The target is the cell division protein BolA from Gammaproteobacteria.

Target sequence: MNKPEIAPIDHADITQRIVEQLPGAEVDVEGEDCNATVTVISDRFEGLASVKRQQMVLAGFADVLASGRLHALSVKPYTLAEWNERHTNLVQISL

Starting antibody Fv, numbered sequentially along each chain: VH: QVQLQQSGPGLVKPSGTLSLTCAVSGATITPYDYLSWVRQSPGRGLEWIGGINVDGNTLYSPSLKSRVTMSVDQPKNQFSLHLTSVTAADTAVYYCARRHITRVYWGQGTLVTVSS VL: DIQLTQSPSSLSVSVGDRVTITCRASQAIEDLLAWYQQKPGKAPKLLLYAADSLKSGVPSRFSGSGSGTDFTLTISSLQPEDFATYYCQHDSLPWFFGGGTKVEIK

Co-folded model of the target and the binder:
């Protein structure tokens, strides 16, 4: 295949695309080359099933998935309350 | 680049108070952050001392909680540890840590020796 | 309280060896288990979180597995820079650490 070299999407671009889809989200990006995992914290996920949350995040990545700049994007979506309940035991204090 | 810089005395007399401060640079402490102190003594490994958030809510290790106080100075972007009534058993390297979602940042460590 | 039991407490190994370290939690902790590497005189460095999620910049020879109570860190082909002490950690406050596994050169 004689395609020009395609640079992987950088982590800042991943973050920007997610924040455009979910204003106010906190985003943490992990991964190497063309594979990424994102942890996304947004209260806009409240009441939504995991599939819907993932669709909301992935909505902004169709072009880079098609071009190969991103091969896979794994999404770990949480509300802030869900995140705190798992990691801090401080949720009950902040209520 | 986020960095945690520790300060405080490395020598404390028995029955005195160990006091350490951790200054965060490169990011502001936010509600997504959990700020911890961890210590490590020879042969005991890593021991979590306590944690605090920006609102001042704390959780302390049960074995230490009667002697531990932590605080956050949000304007200075700093958090602090106070451990009272120290003995030789409290001699350790003390680390501050900032957890931001999946990222954990550590201070450089401070050897605190409890000795006359 | 959660107790984490690491085994072995130390390993004597050669470059290129496959290294396996286990961590057992005293009660189920789902996937809330992290692995740290620590070299002498340095702060701990996070390698994996959520049992099997590799932090950016950590070589792919490191992998994790497990859920519930039994967890494993594997180094597929040990490199000279991998001689260190490894700790598992229950990654929810209060933090609990395993006793450590020292990986040293044979």
């Amino acid at each position: 295949m004689n395609k020009p070299e395609i640079a992987p999407i950088d982590h800042a671009d991943i973050t920007q695309r997610i924040v455009e889809q979910l204003p106010g989200a906190e985003v943490d990006v992990e991964g190497e080359d063309c594979n990424a995992t994102v942890t996304v914290i947004s209260d806009r996920f409240e009441g939504l099933a995991s599939v819907k949350r993932q669709q909301m995040v992935l909505a902004g990545f169709a072009d880079v998935l098609a071009s190969g700049r991103l091969h896979a994007l794994s999404v770990k979506p949480y509300t802030l309350a869900e995140w705190n309940e798992r990691h801090t035991n401080l949720v009950q204090i902040s209520l | 680049q986020v960095q945690l810089q520790q300060s405080g005395p490395g020598l404390v007399k028995p029955s005195g108070t160990l006091s350490l401060t951790c200054a965060v640079s490169g990011a502001t402490i936010t509600p997504y952050d959990y700020l911890s102190w961890v210590r490590q003594s020879p042969g005991r490994g890593l021991e979590w001392i306590g944690g605090i958030n920006v609102d001042g809510n704390t959780l302390y290790s049960p074995s230490l909680k009667s002697r531990v106080t932590m605080s956050v100075d949000q304007p200075k972007n700093q958090f602090s540890l106070h451990l009272t009534s120290v003995t030789a058993a409290d001699t350790a390297v003390y680390y501050c840590a900032r957890r931001h979602i999946t990222r954990v940042y550590w201070g450089q460590g401070t050897l605190v020796t409890v000795s006359s | 309280d959660i107790q984490l039991t690491q085994s072995p407490s130390s390993l004597s190994v050669s470059v290129g060896d496959r290294v396996t370290i286990t961590c057992r939690a005293s009660q189920a902790i789902e996937d809330l288990l992290a692995w740290y590497q620590q070299k002498p005189g340095k702060a701990p460095k996070l390698l994996l979180y959520a049992a099997d999620s590799l932090k950016s910049g950590v070589p792919s020879r490191f992998s994790g597995s497990g859920s519930g109570t039994d967890f494993t860190l594997t180094i597929s082909s040990l490199q000279p820079e991998d001689f260190a002490t490894y700790y598992c950690q229950h990654d929810s406050l209060p933090w609990f650490f395993g006793g450590g596994t020292k990986v040293e050169i044979k």

Every structure and binding effect described here is predicted by computation, not measured.

Problem: Heavy Thr58, in CDR-H2, grazes target Leu90. Where does heavy T58M land relative to the baseline, the starting design?

Solution: On par in predicted binding, so the baseline stays. Methionine brushes target Leu90 and Ile93, probably too lightly to matter.

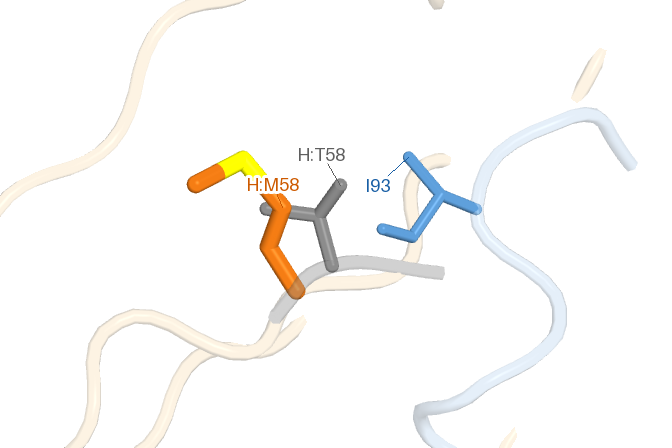
Heavy T58M near target Ile93, with the old side chain gray, the new one orange and the target blue. Throughout, dashed lines are the polar contacts of just the one model drawn; a bond that most other predictions lack is treated as absent in the text.

Problem: Heavy Arg103, in CDR-H3, packs and forms a salt bridge with target Asp28, and hydrogen-bonds to the Val29 backbone. Does R103K strengthen or weaken the complex?

Solution: It strengthens the predicted complex and becomes the baseline. Lysine keeps both polar contacts and adds a salt bridge to target Glu30. Pairing one positive charge with two carboxylates may outweigh the contacts lost at heavy Thr102 and light Leu93.

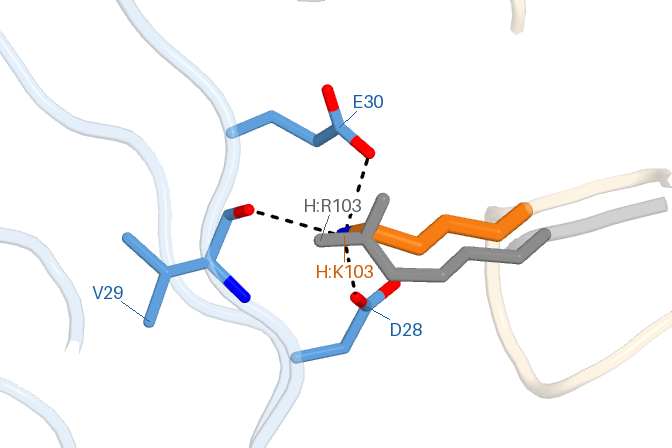
Heavy R103K with target Asp28, Val29 and Glu30.

Problem: Heavy Leu59 skims target Asn89 and Leu90, and light Ala50 skims target Lys76. If heavy L59E + light A50E were the only difference from the baseline, would binding remain the same?

Solution: No, it is predicted to increase, and both mutations are kept. Heavy Glu59 packs and hydrogen-bonds with target Asn89, while light Glu50 forms salt bridges with target Lys76 and Arg86. Either polar match could explain the gain.

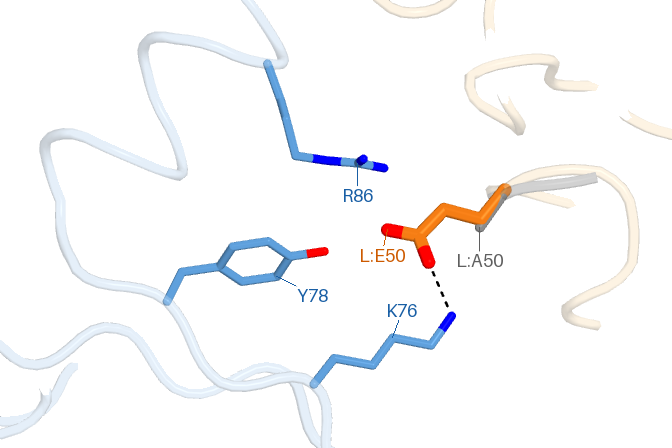
Light A50E with target Lys76, Tyr78 and Arg86.

Problem: In CDR-L3, light Ser92 hydrogen-bonds to the target's Arg86 backbone and rests on His87, while light Pro94 grazes target Asn89. Where does light S92A + P94L land relative to the baseline?

Solution: Below it in predicted binding, so it is dropped. Light Ala92 keeps only the His87 contact, and light Leu94 meets target Val91. The binder shifts, and heavy Tyr34 loses target Asn84, His87 and Thr88. That disruption may be the cost, though this mutant cannot separate the two mutations.

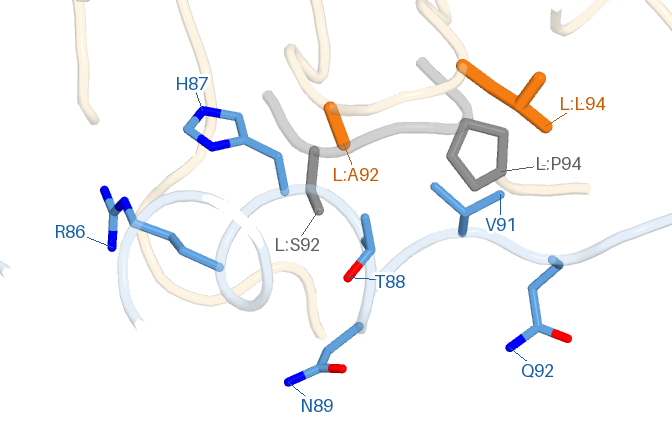
Light S92A + P94L with target Arg86, His87, Asn89 and Val91.

Problem: Light Leu32, in CDR-L1, lies against target Arg86 and His87. Does L32P strengthen or weaken the complex?

Solution: It greatly weakens the modelled complex, and leucine stays. Proline touches target His87 but loses Arg86. Its shorter reach and constrained backbone probably suit this loop poorly.

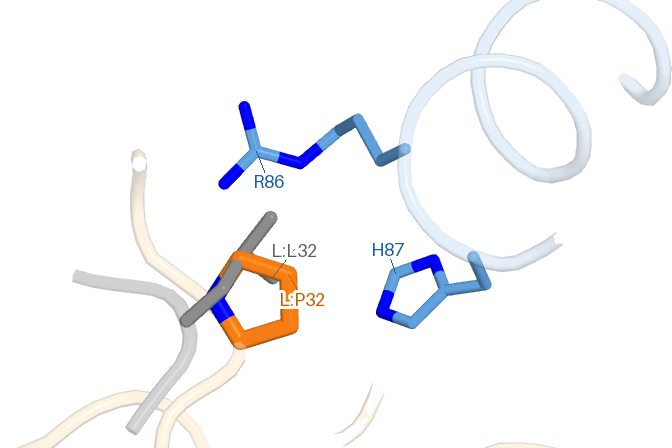
Light L32P with target Arg86 and His87.

Problem: Heavy Ile101, in CDR-H3, nestles against target Glu26, Asp28, Thr39, Ile41 and Trp83. With I101V as the only change, would binding remain the same?

Solution: Yes, predicted binding holds about level, and the baseline stands. Valine loses only Glu26, so a smaller branched hydrophobe apparently covers enough of this patch.

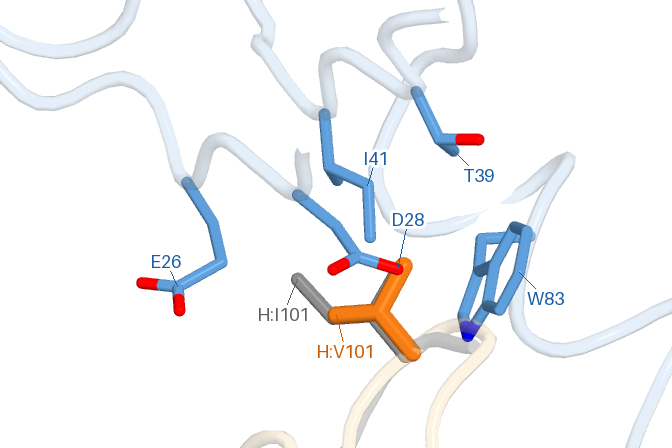
Heavy I101V with target Glu26, Asp28, Thr39, Ile41 and Trp83.

Problem: Light Ser53 and Pro94 make glancing contact with target Lys76 and Asn89, respectively. Where does light S53N + P94L land relative to the baseline?

Solution: Below it in the prediction, and it is discarded. Light Asn53 hydrogen-bonds to Lys76 and light Leu94 leans on Asn89, but heavy Tyr34 again loses target Asn84, His87 and Thr88. Suspicion falls on P94L, common to both mutants with this loss.

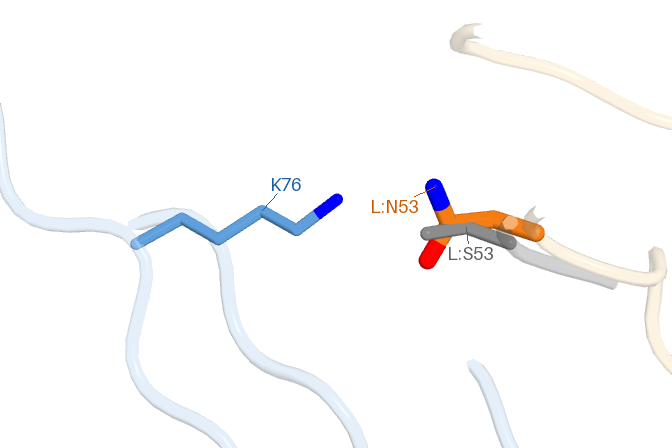
Light S53N with target Lys76.

Problem: Heavy Pro31, in CDR-H1, has no lasting contact with the target. Does P31I strengthen or weaken the complex?

Solution: It strengthens the computed complex and joins the baseline. Isoleucine settles against target Leu80, probably helping by burying more nonpolar surface.

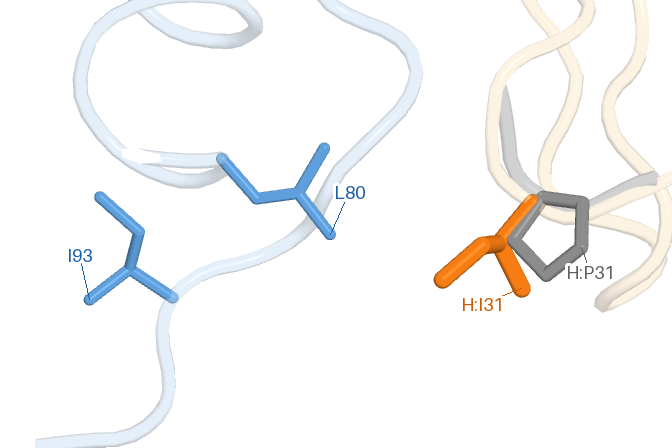
Heavy P31I with target Leu80 and Ile93.

Problem: Heavy Asp55, in CDR-H2, does not consistently reach the target. If D55L were the only difference, would binding remain the same?

Solution: Yes, it is expected to stay about the same, and the mutation is not kept. Leucine finds no partner either, which may be why removing the charge matters little.

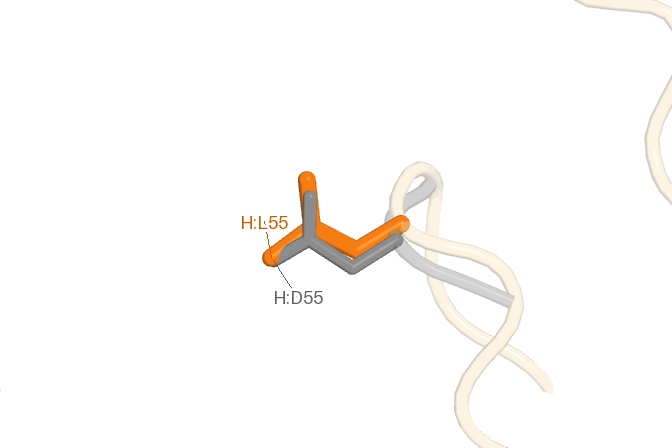
Heavy D55L, with no target residue near enough to draw.

Problem: Light Ser92 still contacts the target's Arg86 backbone and His87. Where does S92A alone land relative to the baseline?

Solution: On par in predicted binding, so serine stays. Alanine retains the His87 packing without the hydrogen bond, and a bond from light Ser53 to target Lys76 also disappears. The hydroxyl seems dispensable, further implicating P94L in the earlier pairing.

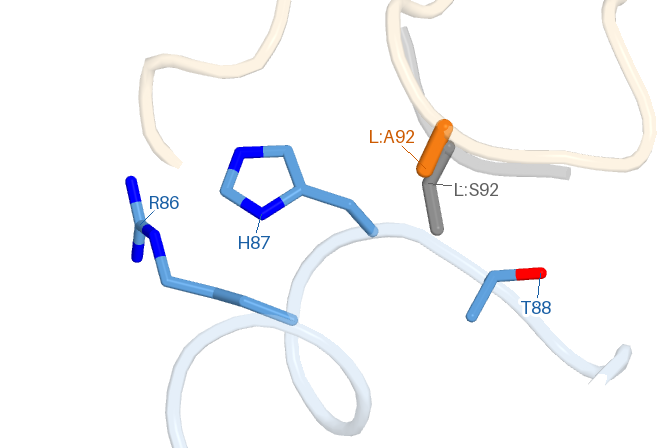
Light S92A with target Arg86, His87 and Thr88.

Problem: Light Asp52, in CDR-L2, makes no stable target contact. Does D52S strengthen or weaken the complex?

Solution: It is predicted to do neither, leaving the baseline unchanged. Serine also stays clear of the target, so this side chain appears to contribute little.

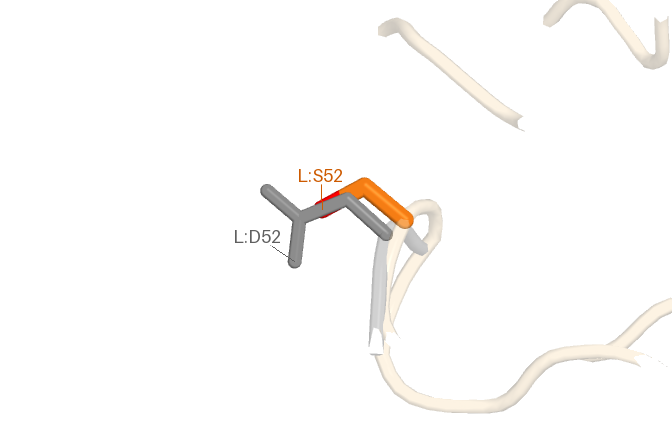
Light D52S, with no target residue near enough to draw.

Problem: Heavy Gly51, in CDR-H2, just reaches target Leu90, and light Pro94 brushes target Asn89. If heavy G51I + light P94Y were the only difference, would binding remain the same?

Solution: No, predicted binding decreases, and neither mutation is kept. Heavy Ile51 still only grazes Leu90, and light Tyr94 finds no steady partner. Heavy Ile31 loses target Leu80, while heavy Tyr34 loses target Trp83 and His87. Light Pro94 may hold a loop shape that supports these contacts, though added bulk at heavy position 51 could also be responsible.

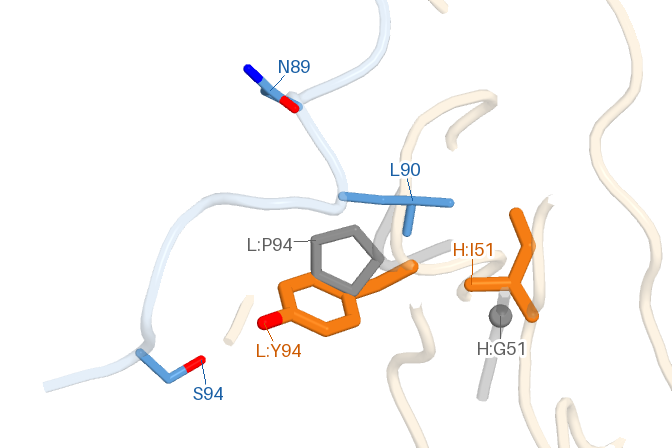
Heavy G51I + light P94Y with target Asn89, Leu90 and Ser94.

Problem: Light Ser92 contacts target Arg86 and His87. Light Leu93 forms backbone-to-backbone hydrogen bonds with target His87 and Asn89 and lies against Thr88 and Leu90. Where does light S92A + L93I land relative to the baseline?

Solution: On par in the prediction, so it is not adopted. Alanine again gives up the Arg86 bond, isoleucine preserves leucine's contacts, and heavy Glu59 regains a hold on target Asn89 that had faded in this baseline. Backbone pairing plausibly tolerates a swap between similar hydrophobes.

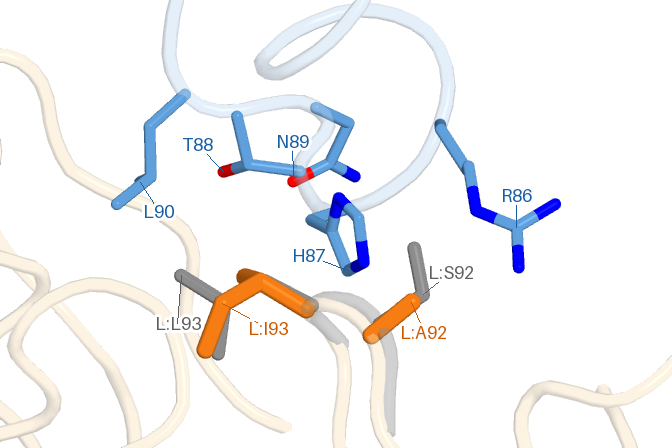
Light S92A + L93I with target Arg86 through Leu90.

Problem: In the current baseline, light Glu50, in CDR-L2, packs and forms a salt bridge with target Lys76. Does the reversion E50A strengthen or weaken the complex?

Solution: Neither, by prediction, and glutamate remains. Alanine hardly reaches Lys76, so the salt bridge seems to add little here. Heavy L59E may have driven the earlier joint gain, but it has not been tested alone.

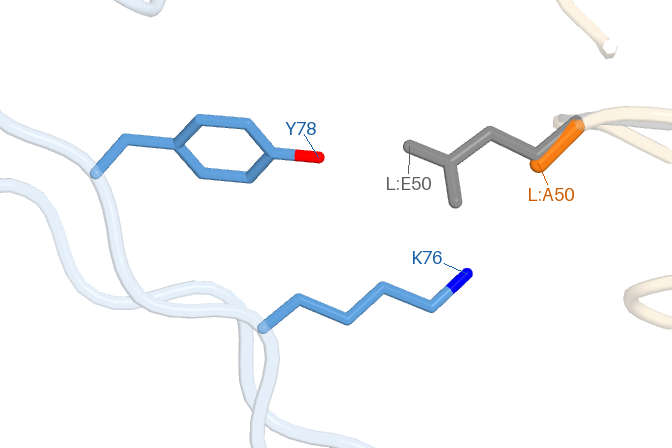
Light E50A with target Lys76 and Tyr78.

Problem: Heavy Asp55 lacks a steady target partner, while light Ser53 now hydrogen-bonds to target Lys76. With heavy D55L + light S53N as the only difference, would binding remain the same?

Solution: Yes, computed binding is about the same, and the baseline holds. Heavy Leu55 stays unengaged and light Asn53 only skims Lys76. Light Glu50 loses its packing on Lys76, and heavy Asn57 its bond to target Leu90. Tolerance of S53N here again suggests that P94L caused their joint decline.

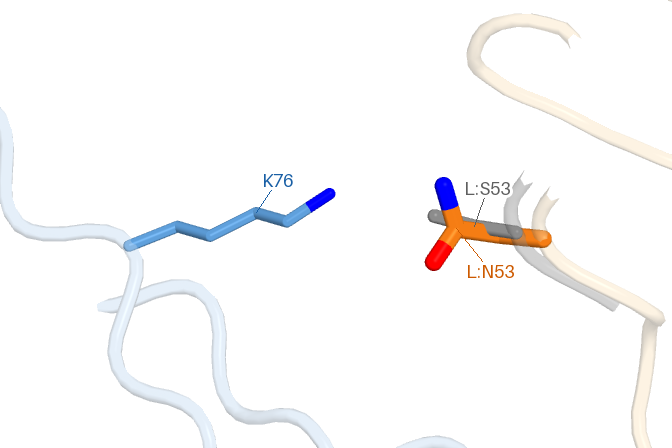
Light S53N beside target Lys76.

Problem: Heavy Glu59, in CDR-H2, only brushes target Asn89 and Leu90 in this baseline. Where does E59D land relative to it?

Solution: On par in predicted binding, so glutamate stays. Aspartate packs and hydrogen-bonds with Asn89, which light Pro94 now also rests on, but heavy Ile31 loses target Leu80. The gains and the loss may cancel.

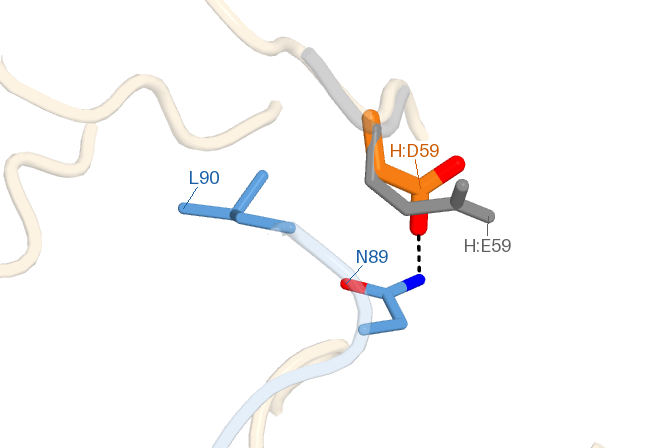
Heavy E59D with target Asn89 and Leu90.

The best design carries heavy P31I + L59E + R103K and light A50E. It is predicted to bind far better than the start, with a confidently modelled interface.

Final sequence: VH: QVQLQQSGPGLVKPSGTLSLTCAVSGATITIYDYLSWVRQSPGRGLEWIGGINVDGNTEYSPSLKSRVTMSVDQPKNQFSLHLTSVTAADTAVYYCARRHITKVYWGQGTLVTVSS VL: DIQLTQSPSSLSVSVGDRVTITCRASQAIEDLLAWYQQKPGKAPKLLLYEADSLKSGVPSRFSGSGSGTDFTLTISSLQPEDFATYYCQHDSLPWFFGGGTKVEIK

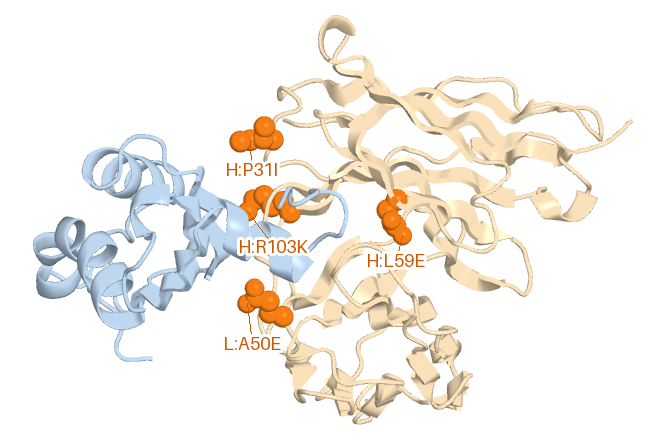
The final complex, with the target pale blue, the binder pale orange and the side chains that differ from the start as orange spheres.

The predictions favor a binder that matches the target's acidic strand with positive charge. Lysine at heavy 103 reaches both Asp28 and Glu30, supported by light Lys55 on Glu30 and by hydrogen bonds from heavy His100 and Thr102 to Glu26 and Asp28. The neighboring nonpolar surface suits branched hydrophobes: isoleucine or valine at heavy 101 against target Ile41 and Trp83, and isoleucine at heavy 31, beside Tyr32, against target Leu80.

Along target Trp83 to Leu90, the models favor keeping heavy Tyr34, light Leu32, and leucine or isoleucine at light 93 with its backbone pairing intact. Either acidic residue serves at heavy 59, near target Asn89. The changes tried at heavy 55 and 58 and light 52, 53 and 92 offer no predicted gain, and the light Glu50 salt bridge appears optional. Above all, the predictions argue against proline at light 32. They also discourage replacing light Pro94: although it is never changed alone, every mutant lacking it loses heavy Tyr34 contacts and is predicted to bind more weakly.